# Substitutions in a nanobody against a DUF3052 domain-containing protein

Target, a DUF3052 domain-containing protein: MAGYSGTPLVRKLGIKDDHLVLLDRAPGDFELGATTARVVRRLPASGLDVTLTFQTRLVDLGSRLPTLFERTVTAGMVWTCWPKKAAQRQLGIVSDLDDGVVRELGLRLGWVDVKVAAIDDTWSGLKFVRRLADR

Starting nanobody, numbered sequentially like the target: QVQLVETGGGLVQPGGSLRLSCTASGFTVSNYNMHWVRQAPGKGLEWLSGILKVLGLIFYADSVKGRFTISRDNAKNTLYLQMNSLQPDDTAVYFCAKQDPDADEPTYDYWGQGTQVTVSS

Backbone model:
């Protein structure tokens, strides 16, 4: 059994039982998997431990990320997800996002990237957390 | 009372230039993400450019990049769109729009009546 492919997505993403998790703009067919974490699809006012935000346009990501960062607890994380190039071609998804563009934006907004992961066959994700100096 | 008023449209020949203005009242433009969108006859809305509250970051659609420039004059509470190298395909009603920062979907909560731009020989 391959280690990464055998690990449930919730564990790969660092989702724990007591977390508040936002699935932000997730595709209707997206499945996170079994978890006892509190998973919501509407943006709460505060207290987010983990967000997955699904974006296809840079301007939309740039407009959304500051709010997500503000509503995320100090030790929390934001997984910024964009469609893989192959999925863009196969599904006809128009996107100006890739890992470099997403990384640059998060850094300019004052957060730091720590990890890249495949979210599923369609989506890649980059994990952002607060800089140590901002904690 | 929130209001956005677009001006500066008109008839122009291909290759020409126009500068659109969008004057806001009831809110401060620099406190919100602001956008230009257009609607050509018989078509849906097309997003063109945005200027974000955060750091004043600016983005353009590929169709207008290099030809259009968004800017903002905070003292006049006004958003601008400088449009150069205009072509017939740019014919549309142009709107400025205020983004709703709290909506689950990227949506605009206010926009103006629009200003007509017609590019024709």
């Amino acid at each position: 059994m391959a280690g990464y492919s055998g690990t449930p997505l919730v564990r790969k993403l660092g989702i724990k039982d007591d977390h508040l998790v936002l699935l932000d703009r997730a595709p209707g067919d997206f499945e996170l998997g079994a978890t006892t974490a509190r998973v919501v699809r509407r943006l709460p006012a505060s207290g987010l431990d983990v967000t997955l935000t699904f974006q296809t346009r840079l301007v939309d990501l740039g407009s959304r990320l500051p709010t997500l960062f503000e509503r995320t607890v100090t030790a929390g994380m934001v997984w910024t997800c964009w469609p893989k190039k192959a999925a863009q071609r196969q599904l006809g998804i128009v996107s100006d996002l890739d890992d470099g563009v997403v990384r640059e934006l998060g850094l300019r907004l004052g957060w730091v990237d720590v990890k890249v992961a495949a979210i599923d066959d369609t989506w890649s994700g980059l994990k952002f957390v607060r800089r140590l100096a901002d904690r | 009372q929130v209001q956005l008023v677009e001006t500066g449209g008109g008839l122009v020949q291909p290759g020409g230039s126009l500068r659109l203005s969008c004057t806001a009242s009831g809110f401060t433009v620099s406190n919100y993400n602001m956008h230009w969108v257009r609607q050509a006859p018989g078509k849906g809305l097309e997003w063109l450019s945005g200027i974000l509250k955060v750091l004043g970051l600016i983005f353009y659609a590929d169709s207008v990049k290099g030809r259009f420039t968004i800017s903002r004059d905070n003292a006049k509470n006004t958003l601008y769109l400088q449009m150069n190298s205009l072509q017939p395909d740019d014919t549309a009603v142009y709107f400025c729009a205020k983004q709703d920062p709290d909506a689950d979907e990227p949506t605009y909560d206010y926009w103006g009546q629009g200003t007509q731009v017609t590019v024709s020989s």

Every structure, gain and loss described here was computed rather than measured.

## F59Y+D104W

The binder's Phe59, in CDR2, rested against target Leu58 and Val59. Its Asp104, in CDR3, made a backbone hydrogen bond to target Arg25 and a salt bridge with Arg42. With tyrosine and tryptophan in their places, predicted affinity decreased sharply. No reliable pose emerged, possibly because a bulky neutral ring suited the arginine-rich patch poorly.

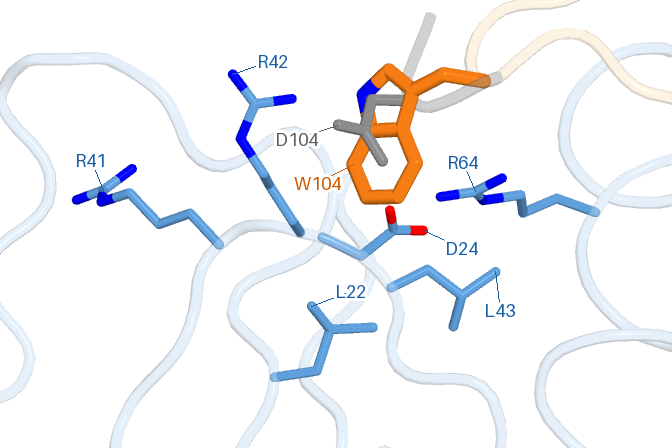
D104W near target Asp24, Arg42 and Arg64, with the old side chain gray, the new one orange and target residues blue. Here and below, any dashes link polar atoms that lie close in one sampled model; only those that persist from model to model count as bonds in the text.

## H35W+Q99S

In the binder, His35 of CDR1 grazed target Val59, and Gln99 of CDR3 hydrogen-bonded to target Ser63. Enlarging the first and shortening the second made the modelled interaction much weaker. The binder's placement became uncertain, perhaps through crowding by tryptophan or serine's shorter reach.

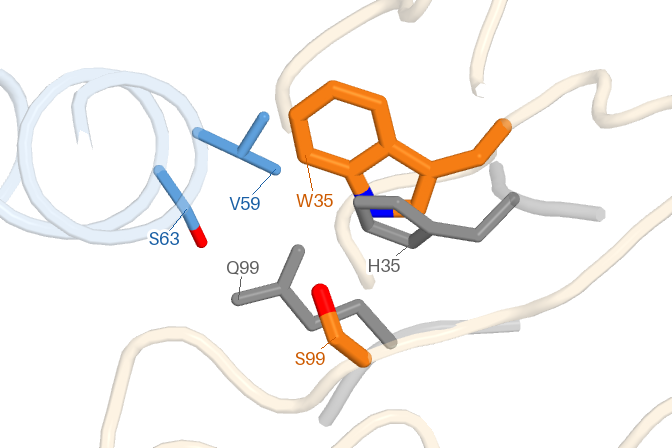
H35W+Q99S beside target Val59 and Ser63.

## F59G+P106Q

This variant removed the Phe59 ring from target Leu58 and Val59 and replaced CDR3's Pro106, which lay against target Arg25 and Asp60. It was far inferior by the score and had no dependable pose. Lost hydrophobic contact or looser loops could have been responsible.

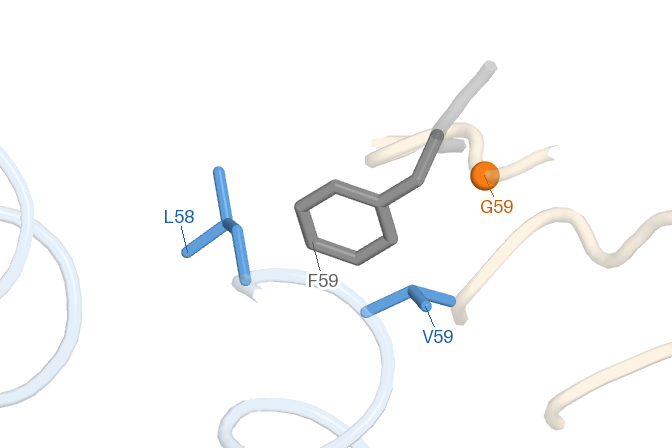
F59G beside target Leu58 and Val59.

## F59K+P106L

The same two packing residues became lysine and leucine. Predicted affinity fell steeply, and the complex could not be modelled with confidence. A charge plausibly fitted badly against the nonpolar target Leu58 and Val59, although the proline substitution may also have contributed.

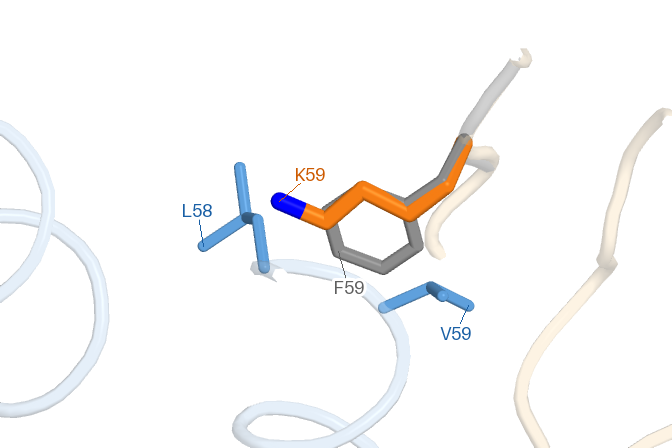
F59K overlaid on the earlier design's pose, with target Leu58 and Val59.

## P101Y+D102I+D104E

Three CDR3 residues changed: Pro101 had no steady partner, Asp102 formed a salt bridge with target Arg71, and Asp104 engaged target Arg25 and Arg42. The modelled interaction became far weaker, leaving no trustworthy pose. Removing an acid from this basic surface or reshaping the loop might explain it.

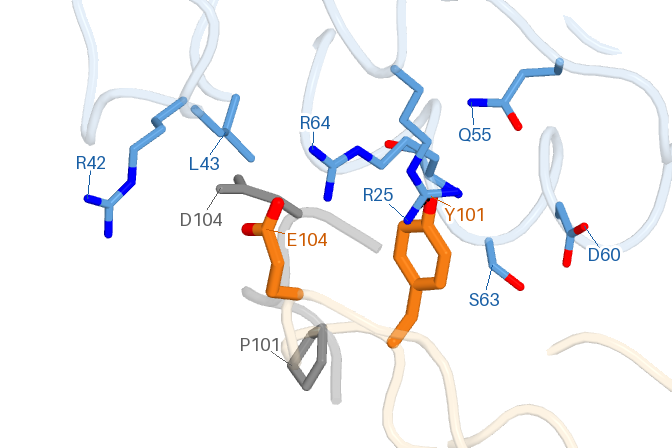
P101Y+D104E amid target Arg25, Arg42, Asp60, Ser63 and Arg64.

## E105K

The binder's Glu105, in CDR3, only brushed target Arg25. Reversing its charge increased predicted affinity, and this variant replaced the starting nanobody as the best design so far.

Lys105 touched Arg25 just as lightly. Elsewhere, binder Asp102 gained a hydrogen bond to target Thr67, while Gln99 lost its bond to target Ser63. These contacts did not clearly explain the gain, which may have come from an indirect effect on the loop.

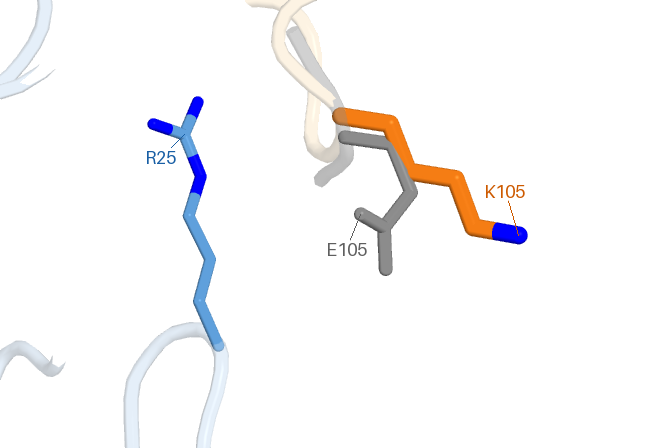
E105K beside target Arg25.

## N33D

Asn33, in CDR1, made only glancing contact with target Ser63. With aspartate there, the modelled interaction got stronger, and the substitution was kept alongside E105K.

Asp33 packed against Ser63 and hydrogen-bonded to it. Binder Gln99 also regained its bond to that serine, while Asp102 lost its bond to target Thr67. A carboxylate is a good acceptor for a hydroxyl, so it probably anchored the serine better without adding bulk.

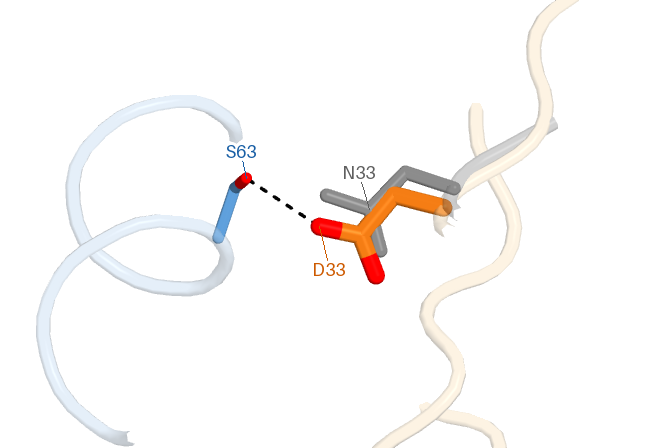
N33D beside target Ser63.

## Q99H+P106D

Binder Gln99 was bonded to target Ser63, and Pro106 sat against target Arg25 and Asp60. The variant with histidine and aspartate was superior by the score and became the best design so far.

Asp106 formed a salt bridge with Arg25, whereas His99 scarcely reached Ser63. Target Thr67 gained a backbone hydrogen bond with binder Pro101 and another hydrogen bond with Asp102. The new polar contacts probably outweighed Asp102's approach to the similarly charged target Glu70, but neither substitution could be credited alone.

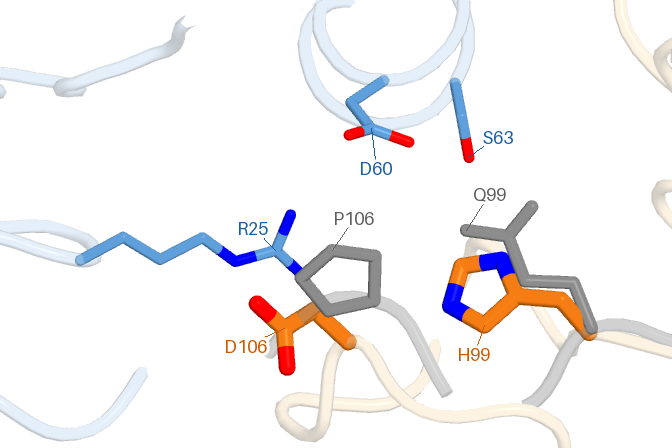
Q99H+P106D with target Arg25, Asp60 and Ser63.

## D102E+A103S+D106P

Binder Asp102 hydrogen-bonded to target Thr67, had a backbone bond with Arg71 and lay near Glu70. Ala103 made a backbone hydrogen bond to target Arg64, and Asp106 paired with target Arg25. Predicted affinity rose when all three changed, and all were carried forward.

Ser103 kept the backbone bond, but Glu102 lost both hydrogen bonds while staying near Glu70. The restored Pro106 gave up the salt bridge, and binder Asp104 stopped packing against target Leu43. The contacts did not account for the improvement, though proline may have stiffened the loop usefully.

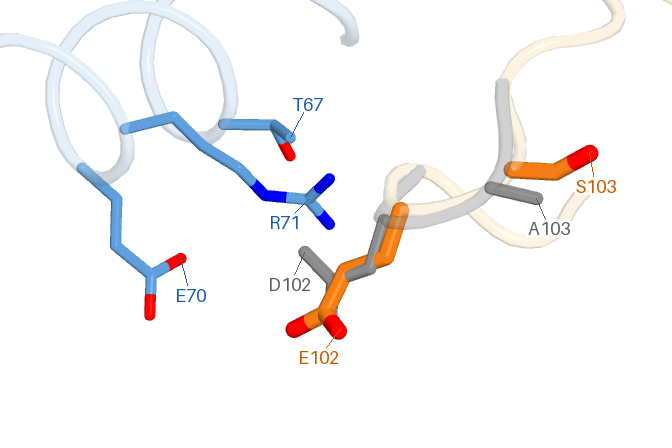
D102E+A103S near target Thr67, Glu70 and Arg71.

## V29L+H99E

Val29, in CDR1, had no lasting contact with the target, and binder His99 skimmed target Ser63. Substituting both weakened the modelled interaction, so neither change was kept.

Leu29 still had no steady partner. Glu99 hydrogen-bonded to Ser63 but approached the negative target Asp60, and binder Asp33 lost its bond to Ser63. Repulsion and competition for the serine may have outweighed a new salt bridge from Glu102 to target Arg71.

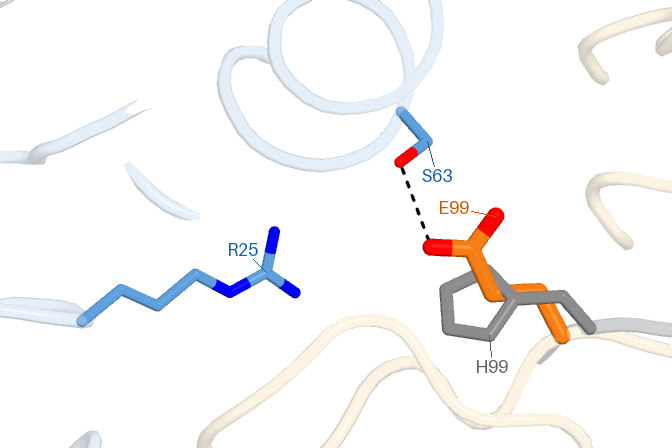
H99E with target Arg25 and Ser63.

## L55Y+F59A+E102R

In CDR2, Leu55 lightly touched target Arg108 and Leu109, and Phe59 covered target Leu58 and Val59. Binder Glu102 lay near target Glu70. The triple variant scored as inferior to the best design so far.

Tyr55 packed against Arg108 and Leu109 and hydrogen-bonded to the Arg108 backbone, while Arg102 made a backbone bond with target Arg71. Ala59, however, reached only Val59. Losing the ring may have cost more than the new contacts supplied.

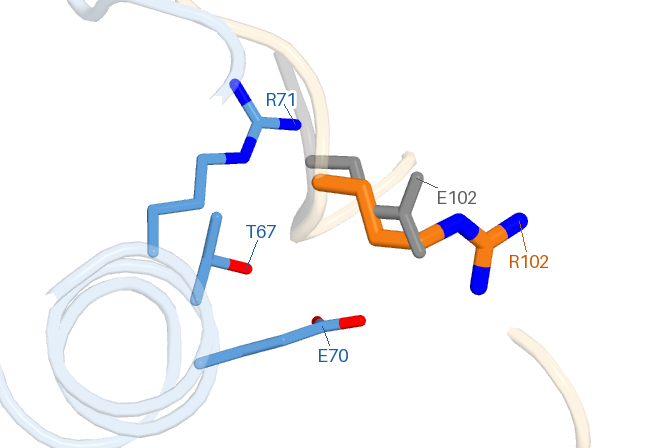
E102R near target Thr67, Glu70 and Arg71.

## L52H+F59K+S103W

CDR2's Leu52 lay against target Gly62 and Ser63, and Phe59 against target Leu58 and Val59. Binder Ser103 had a backbone bond to target Arg64. Replacing all three brought a large decrease in predicted affinity, with no credible pose. Polar groups at two hydrophobic packing positions were a likely cause, though tryptophan's bulk could also have mattered.

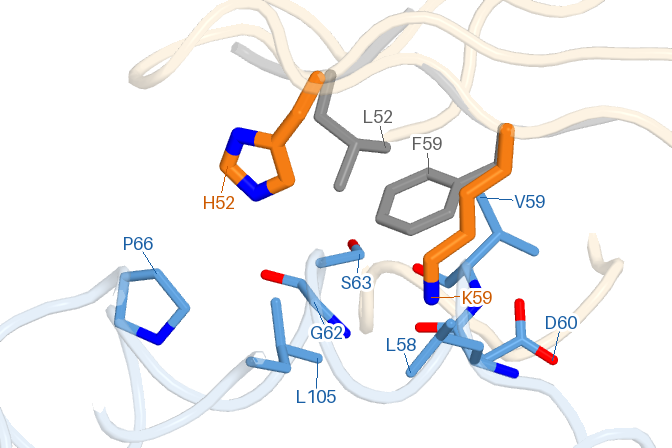
L52H+F59K overlaid on the earlier design's pose, near target Leu58, Val59, Gly62 and Ser63.

## L57D+F59M+D104W

In CDR2, Leu57 leaned on target Arg108, and Phe59 on target Leu58 and Val59. Binder Asp104 by now formed a salt bridge with target Arg64, close to Asp24. This variant proved far inferior by the score. Its pose was unresolved, perhaps because CDR2 packing and a CDR3 charge pair were disturbed together.

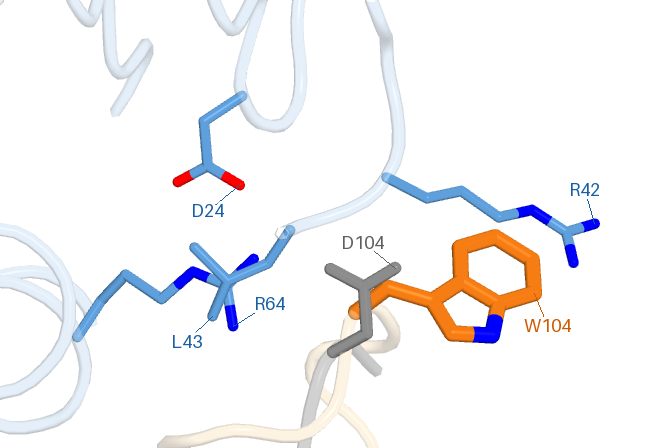
D104W among target Asp24, Arg42, Leu43 and Arg64.

## D104Y+K105R

Binder Asp104 paired with target Arg64, while Lys105 grazed target Arg25. With tyrosine and arginine, the modelled interaction got weaker.

Tyr104 made a backbone hydrogen bond to Arg25 but could not keep the salt bridge, and binder Pro101 lost its bond to target Thr67. Glu102's new pairing with target Arg71 apparently did not compensate.

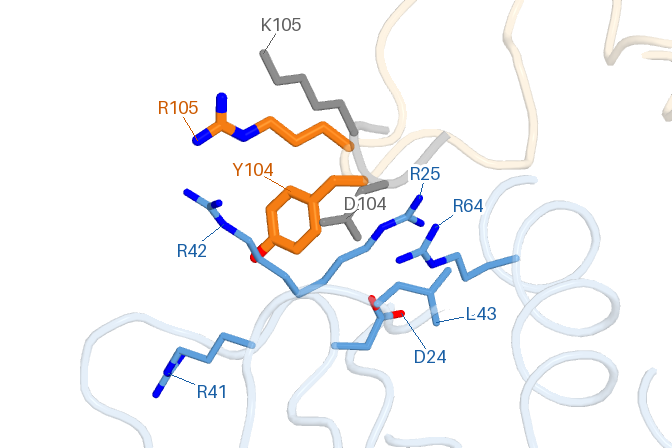
D104Y+K105R near target Asp24, Arg25, Arg42 and Arg64.

## F59N+D104M+P106E

These substitutions replaced the binder's ring on target Leu58 and Val59, its acid paired with target Arg64, and its proline brushing target Arg25. Predicted affinity dropped greatly, and no convincing pose was found. Losing both hydrophobic packing and a salt bridge was a plausible reason.

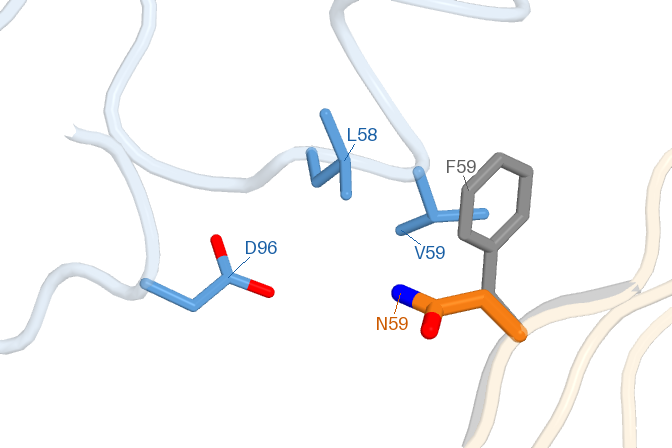
F59N overlaid on the earlier design's pose, with target Leu58, Val59 and Asp96.

## N33D+Q99H+D102E+A103S+E105K

The best design overall carried these five substitutions. It was far superior to the starting nanobody by the score, and its interface was predicted with confidence.

Final sequence: QVQLVETGGGLVQPGGSLRLSCTASGFTVSNYDMHWVRQAPGKGLEWLSGILKVLGLIFYADSVKGRFTISRDNAKNTLYLQMNSLQPDDTAVYFCAKHDPESDKPTYDYWGQGTQVTVSS

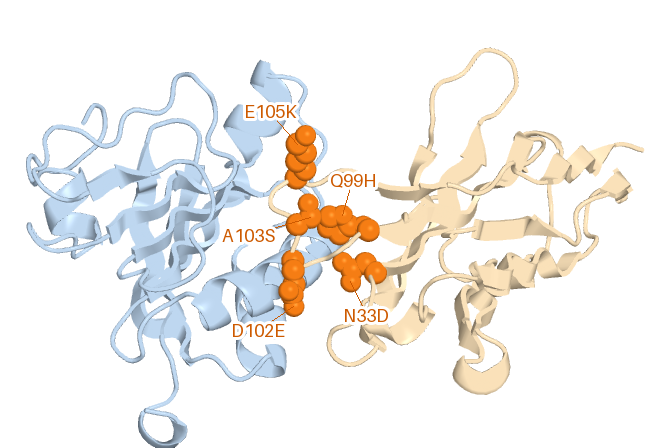
The final complex, with the target pale blue, the binder pale orange and side chains that differ from the start as orange spheres.

## What this target wanted from a binder

The predictions favored keeping the binder's hydrophobic face: framework Trp47 on target Arg57 and Val59, Leu52 on Gly62 and Ser63, Val54 on Pro66 and Leu109, Leu57 on Arg108, and Phe59 on Leu58 and Val59.

Beside it, they favored a small acceptor, Asp33, for target Ser63, and lysine over glutamate at binder position 105. Only these two substitutions were tested alone. The preferred CDR3 made backbone hydrogen bonds from Pro101 to target Thr67 and from Ser103 to target Arg64, with Asp104 also pairing with Arg64.

The predictions disfavored every variant that replaced Phe59 or Asp104, although other substitutions always accompanied those changes. An acid at binder position 99, near target Asp60, also looked unfavorable, and an added salt bridge did not reliably raise predicted affinity.